# Side-chain swaps in a nanobody against a Flavobacterium UPF0158 protein

The target was a UPF0158 family protein, or possibly one domain of it, from an unclassified Flavobacterium. Its site was largely helical and mixed aromatic side chains with many acidic ones.

Target sequence: MKPLEKAKIKEIAEQFDCGFKCFWNLKNNELIFIPDEDNGFSDMEFWQDEIDELENNFDEFVEIEKPTSTDSFKMMEEFVASDIPNKAFKIELSLSLTLKKSFRNFKYLIDNSSIRDLWFAFKSEQLQKWVETEIELIIQQKN

Starting nanobody: QVQLQESGGGLVQPGGSLRLSCAASGTIYSIPMMGWYRQAPGKERELVASITFGGHTKYAESVEGRFTISRDNVKNTLYLQMNSLKPEDTAMYYCRDLRGDSWGQGTQVTVSS

All structures and binding changes were computed, and none was measured in the laboratory. Residues are numbered sequentially along each chain, not by an antibody scheme.

## Phe53Val and Arg99Asn

Binder Phe53, in CDR2, rested against target Phe120, while Arg99, in CDR3, touched target Phe41 and hydrogen-bonded to the Asn39 backbone. With both swaps, the binder was predicted to bind about as strongly, and the starting design was retained. Val53 only grazed target Cys18, and Asn99 kept just the Phe41 contact, suggesting that the lost interactions contributed little.

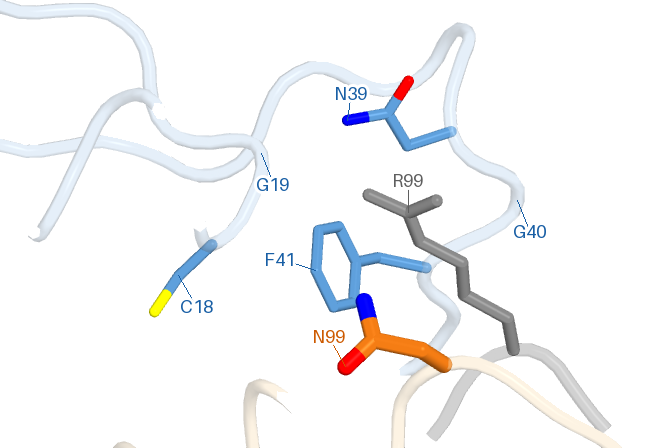
Arg99Asn near target Asn39 and Phe41, with the old side chain gray, the new one orange and target residues blue. Each close-up shows one of several predicted models, with close polar atoms joined by dashes; the text follows the consensus of the predictions, so the two can differ.

## Tyr29Asn and Pro32Ile

In CDR1, Tyr29 lay against target Arg116 and Phe120, and Pro32 against target Cys18. In this variant, predicted binding was weaker, and the swaps were dropped. Ile32 still met Cys18, but Asn29 scarcely reached Phe120, and binder Ser30 lost its hydrogen bonds to target Lys107 and Asp111. Either swap could have shifted the loop.

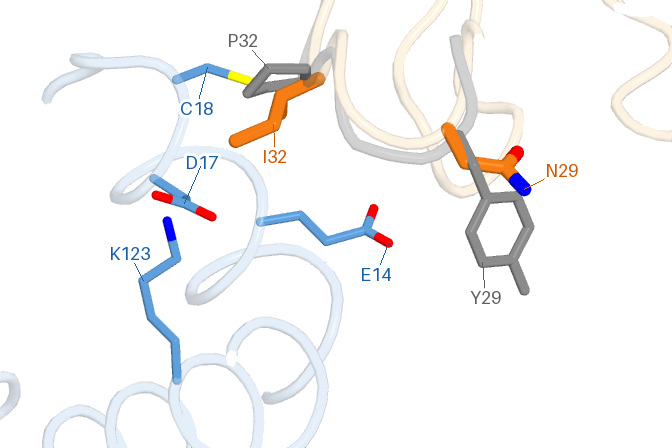
Tyr29Asn and Pro32Ile near target Glu14, Asp17 and Cys18, with the old binder laid onto the new pose.

## Met33Phe

Met33 of CDR1 sat among target Phe20, Phe41 and Trp47. Relative to the starting design, Met33Phe weakened the modelled association and was set aside. The ring reached the same residues, but binder Ser30 lost its hydrogen bonds and binder Leu98 left target Phe41. The stiffer side chain may have fitted at its neighbours' expense.

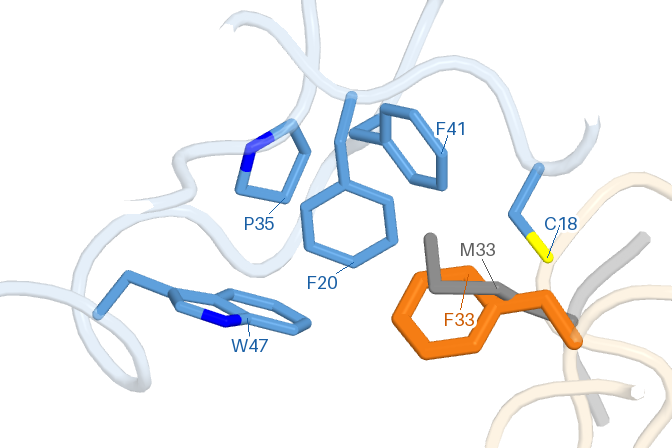
Met33Phe among target Phe20, Phe41 and Trp47.

## Lys58His

Lys58 of CDR2 lay along target Phe46 and Trp47 and formed a salt bridge with Glu50. The predicted interaction suffered greatly with histidine, so lysine stayed. No reliable pose emerged from which to read contacts. Histidine is shorter and mostly uncharged, so it probably could not replace the salt bridge.

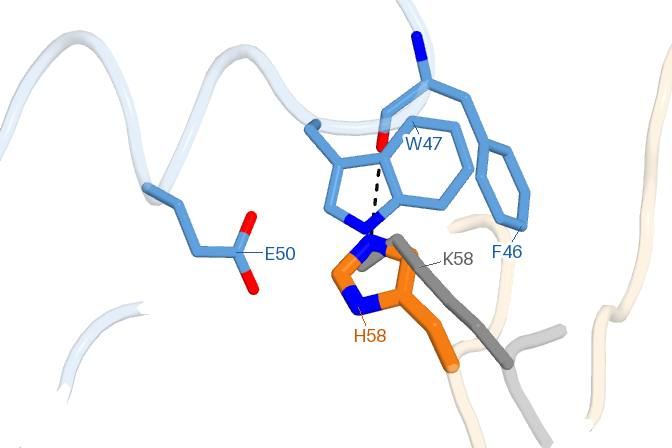
Lys58His with target Phe46, Trp47 and Glu50.

## Tyr29Leu and Lys58Tyr

This design replaced binder Tyr29, beside target Arg116 and Phe120, and binder Lys58, the partner of target Glu50. The target was expected to find it a far looser partner, and it was discarded. The binder again could not be placed with confidence. Losing the positive charge was a plausible cause, although Leu29 may have contributed.

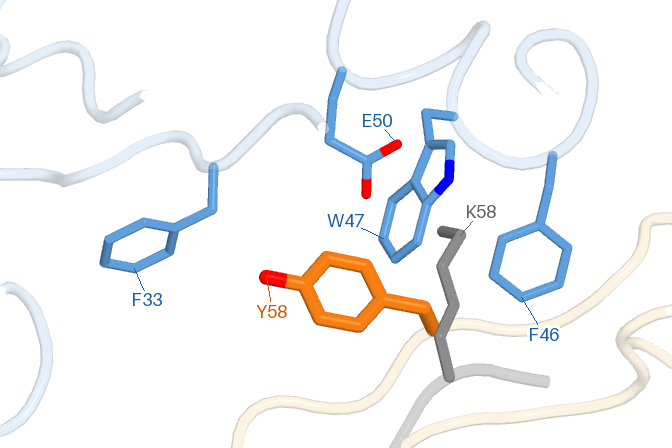
Lys58Tyr with target Phe46, Trp47 and Glu50.

## His56Phe and Arg99Tyr

His56 of CDR2 hydrogen-bonded to target Glu14, and binder Arg99 engaged target Asn39 and Phe41. Edited at both positions, the binder was predicted to bind more strongly and became the best design so far. Phe56 covered target Glu11, Glu14 and Gln15, while Tyr99 lay against target Asn39 and Phe41 and hydrogen-bonded to the Cys18 backbone. Broader packing probably helped, but neither swap could be credited alone.

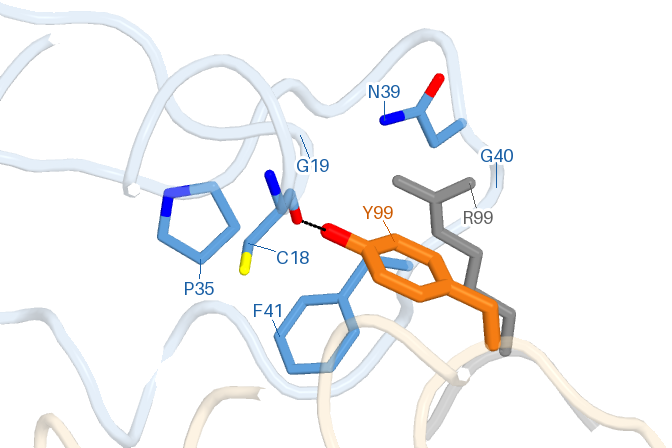
Arg99Tyr beside target Cys18, Asn39 and Phe41.

## Leu98Phe

Leu98 of CDR3 touched target Phe41. In the Leu98Phe variant, computed binding was about as strong as in the best design so far, and leucine was kept. Phe98 met the same residue and no others, so its extra bulk apparently added little.

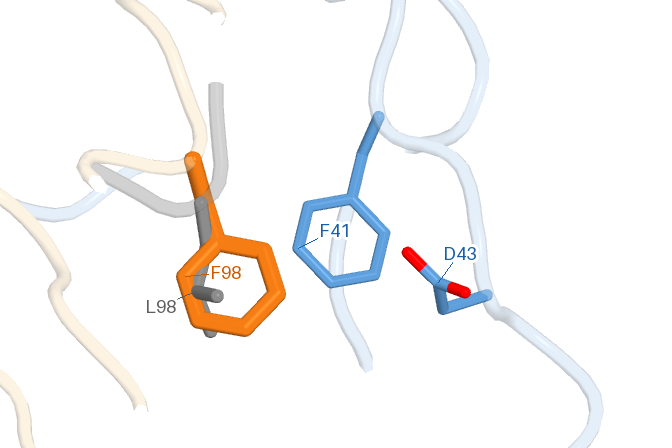
Leu98Phe beside target Phe41 and Asp43.

## Met33Phe alongside Phe56 and Tyr99

Binder Met33, still among target Phe20, Phe41 and Trp47, was again swapped for phenylalanine. Relative to the best design so far, this strengthened the predicted association and was carried forward. Phe33 added target Pro35 to its contacts, binder Leu47 reached target Phe41, and binder Thr27 and Ser30 gained contacts with target Tyr108 and Asp111, respectively. Since the same swap had hurt earlier, Phe56, Tyr99 or both may have seated the binder so that the ring fitted.

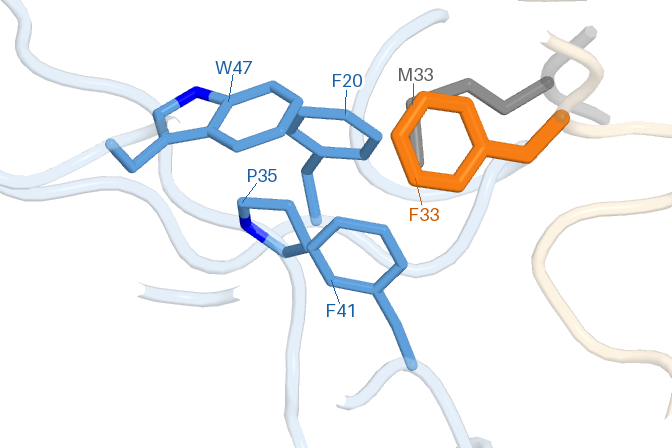
Met33Phe among target Phe20, Pro35, Phe41 and Trp47.

## Ile28Val and Tyr99Ile

Ile28 of CDR1 had no consistent target contact, whereas binder Tyr99 engaged target Cys18, Asn39 and Phe41. The modelled interaction suffered severely, and both swaps were dropped. Val28 only brushed target Asp111 and Asn112. Ile99 hardly reached Cys18 and Asn39, losing the backbone hydrogen bond and the Phe41 contact. That made the short, branched Ile99 the likelier cause, although it was not tested alone.

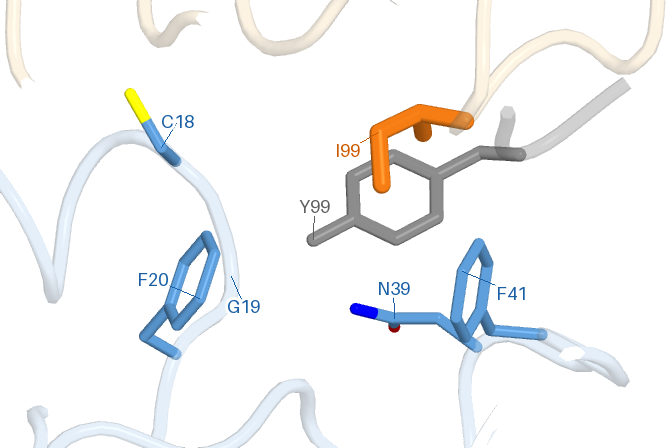
Tyr99Ile near target Cys18, Asn39 and Phe41.

## Gly54Tyr

Gly54 of CDR2 made only glancing contact with target Cys18. With tyrosine there, the binder was predicted to be a tighter partner and became the best design so far. Tyr54 lay across target Glu14, Asp17 and Cys18 and hydrogen-bonded to Asp17, while binder Phe56 regained contact with target Glu11 and Glu14. Covering this helix face probably outweighed a hydrogen bond lost between binder Ser30 and target Asp111.

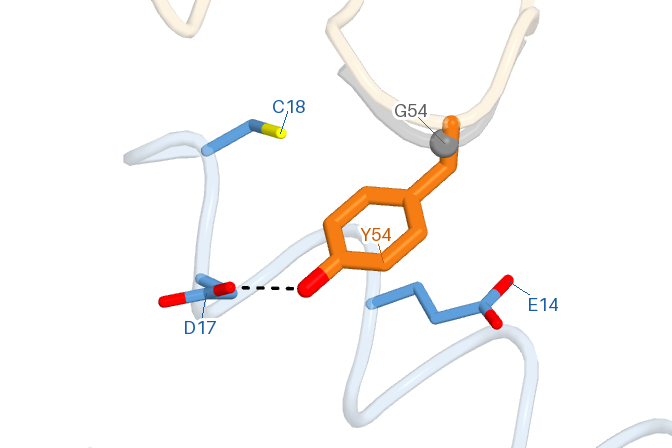
Gly54Tyr beside target Glu14, Asp17 and Cys18.

## Ile28Leu and Tyr29Gly

By now, binder Ile28 skimmed target Asp111 and Asn112, and binder Tyr29 rested on target Lys107 and Asp111. With both swapped, the binder was expected to bind about as strongly, and neither swap was kept. Neither new residue held a steady contact, which suggested that this part of CDR1 contributed little.

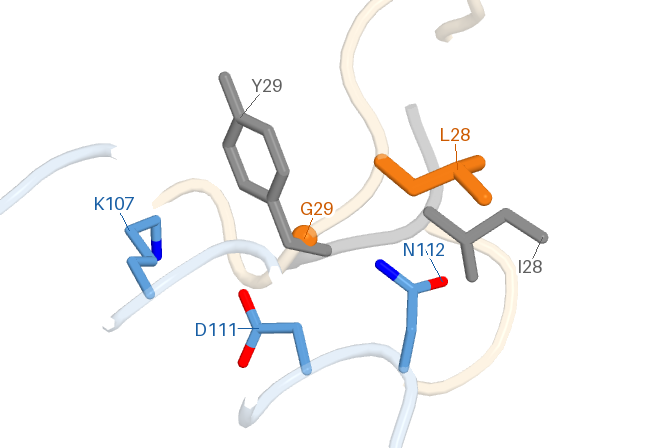
Ile28Leu and Tyr29Gly near target Lys107, Asp111 and Asn112.

## Lys58Arg

Binder Lys58 still ran past target Phe46 and Trp47 to Glu50. In the arginine variant, predicted binding roughly matched the best design so far, and lysine remained. Arg58 preserved the packing and salt bridge and added a hydrogen bond to the Phe46 backbone. Either long, positive side chain seemed sufficient.

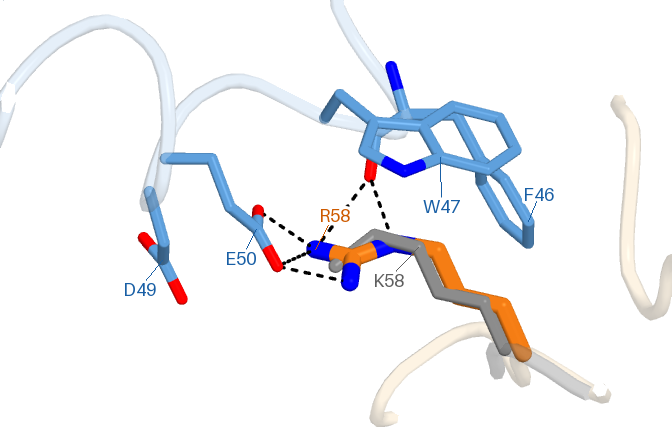
Lys58Arg with target Phe46, Trp47 and Glu50.

## Pro32Gln

Binder Pro32 sat against target Cys18. Swapping it for glutamine did not appreciably alter the computed association, so proline stayed. Gln32 kept that contact, although binder Phe56 lost its packing against target Glu14. The proline ring itself appeared dispensable.

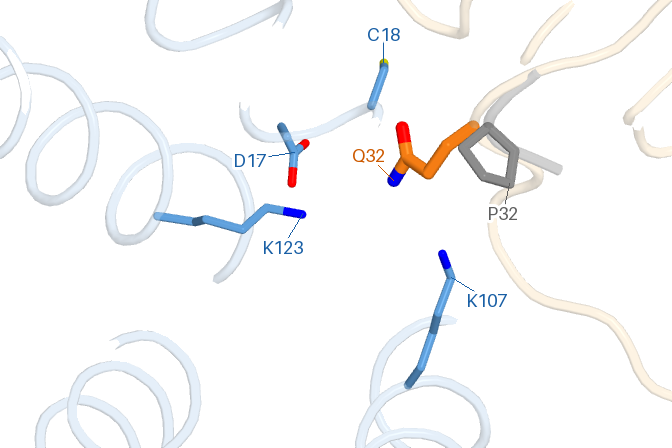
Pro32Gln near target Asp17 and Cys18.

## Tyr99Trp

Binder Tyr99 hydrogen-bonded to the target Cys18 backbone and touched Cys18, Asn39 and Phe41. The predicted interaction was essentially unaffected by tryptophan, and tyrosine was retained. Trp99 kept these contacts and added target Gly19 and Pro35. Binder Arg96 gained a salt bridge to target Asp43, while binder Leu47 left Phe41. Both rings can donate a hydrogen bond, which may explain their similar results.

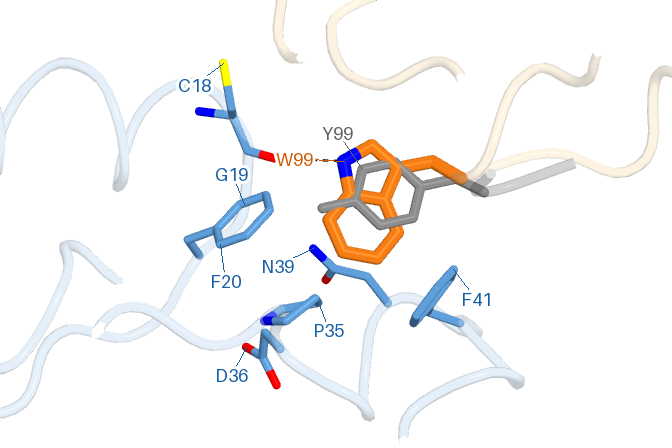
Tyr99Trp among target Cys18, Gly19, Pro35, Asn39 and Phe41.

## Thr27Pro

Thr27 of CDR1 had no lasting target contact in the best design so far. With proline there, the binder was modelled as an essentially unchanged partner, and the swap was not kept. Pro27 was similarly disengaged, the likely reason, although binder Tyr29 moved from target Lys107 to Arg116.

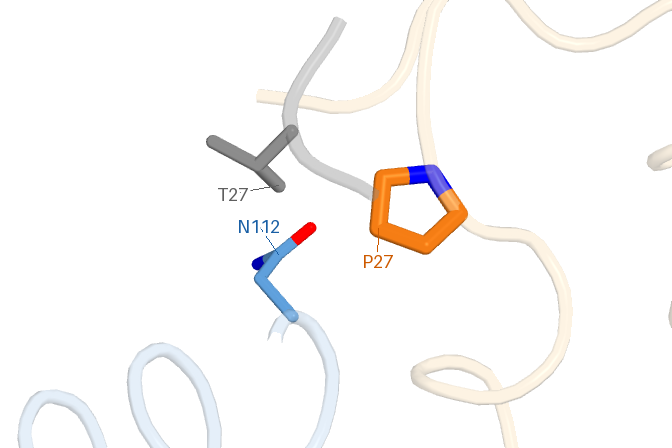
Thr27Pro near target Asn112, with the old binder laid onto the new pose.

## Lys58Ile

Binder Lys58 combined packing against target Phe46 and Trp47 with the Glu50 salt bridge. With isoleucine instead, the binder was predicted to bind less strongly, and lysine stayed. Ile58 kept both aromatic contacts but lost the salt bridge, implying that packing alone was insufficient.

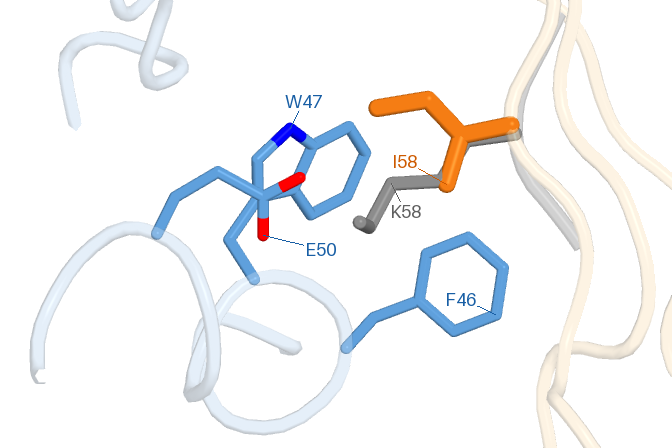
Lys58Ile with target Phe46, Trp47 and Glu50.

## Met33Phe, Gly54Tyr, His56Phe and Arg99Tyr together

The best design overall carried these four swaps. It had a confidently modelled interface and was predicted to bind far more strongly than the starting nanobody.

Final sequence: QVQLQESGGGLVQPGGSLRLSCAASGTIYSIPFMGWYRQAPGKERELVASITFYGFTKYAESVEGRFTISRDNVKNTLYLQMNSLKPEDTAMYYCRDLYGDSWGQGTQVTVSS

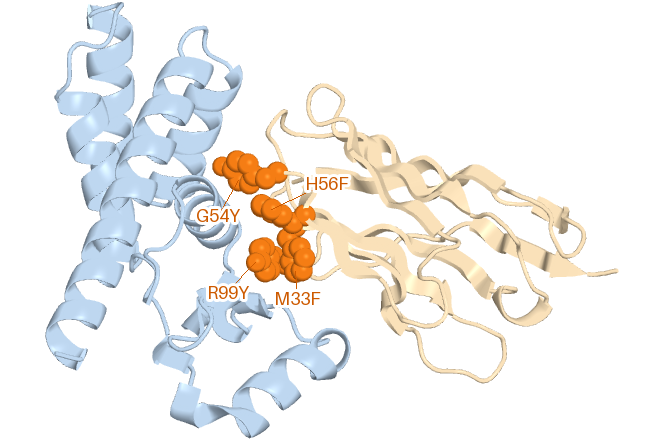
The whole final complex, with the target pale blue, the binder pale orange and side chains that differ from the start as orange spheres.

## What this target wants from a binder

The predictions favored a long, positive side chain at binder position 58, lysine or arginine, crossing target Phe46 and Trp47 to reach Glu50. They also favored tyrosine at 54 against the target helix bearing Glu14 and Asp17, and a hydrogen-bonding ring at 99, tyrosine or tryptophan, between target Cys18 and Phe41. Phenylalanine at 56 lay on the same helix as Tyr54, though its benefit was never separated from that of Tyr99. Phenylalanine at 33 suited the target's aromatic cluster only once Phe56 and Tyr99 were present.

Binder positions 27 to 29, 32, 53 and 98 accepted some swaps without predicted gain. The predictions argued against removing the charge at 58 and against pairing Asn29 with Ile32. Isoleucine at 99 is probably also best avoided, although it was tested only alongside Val28.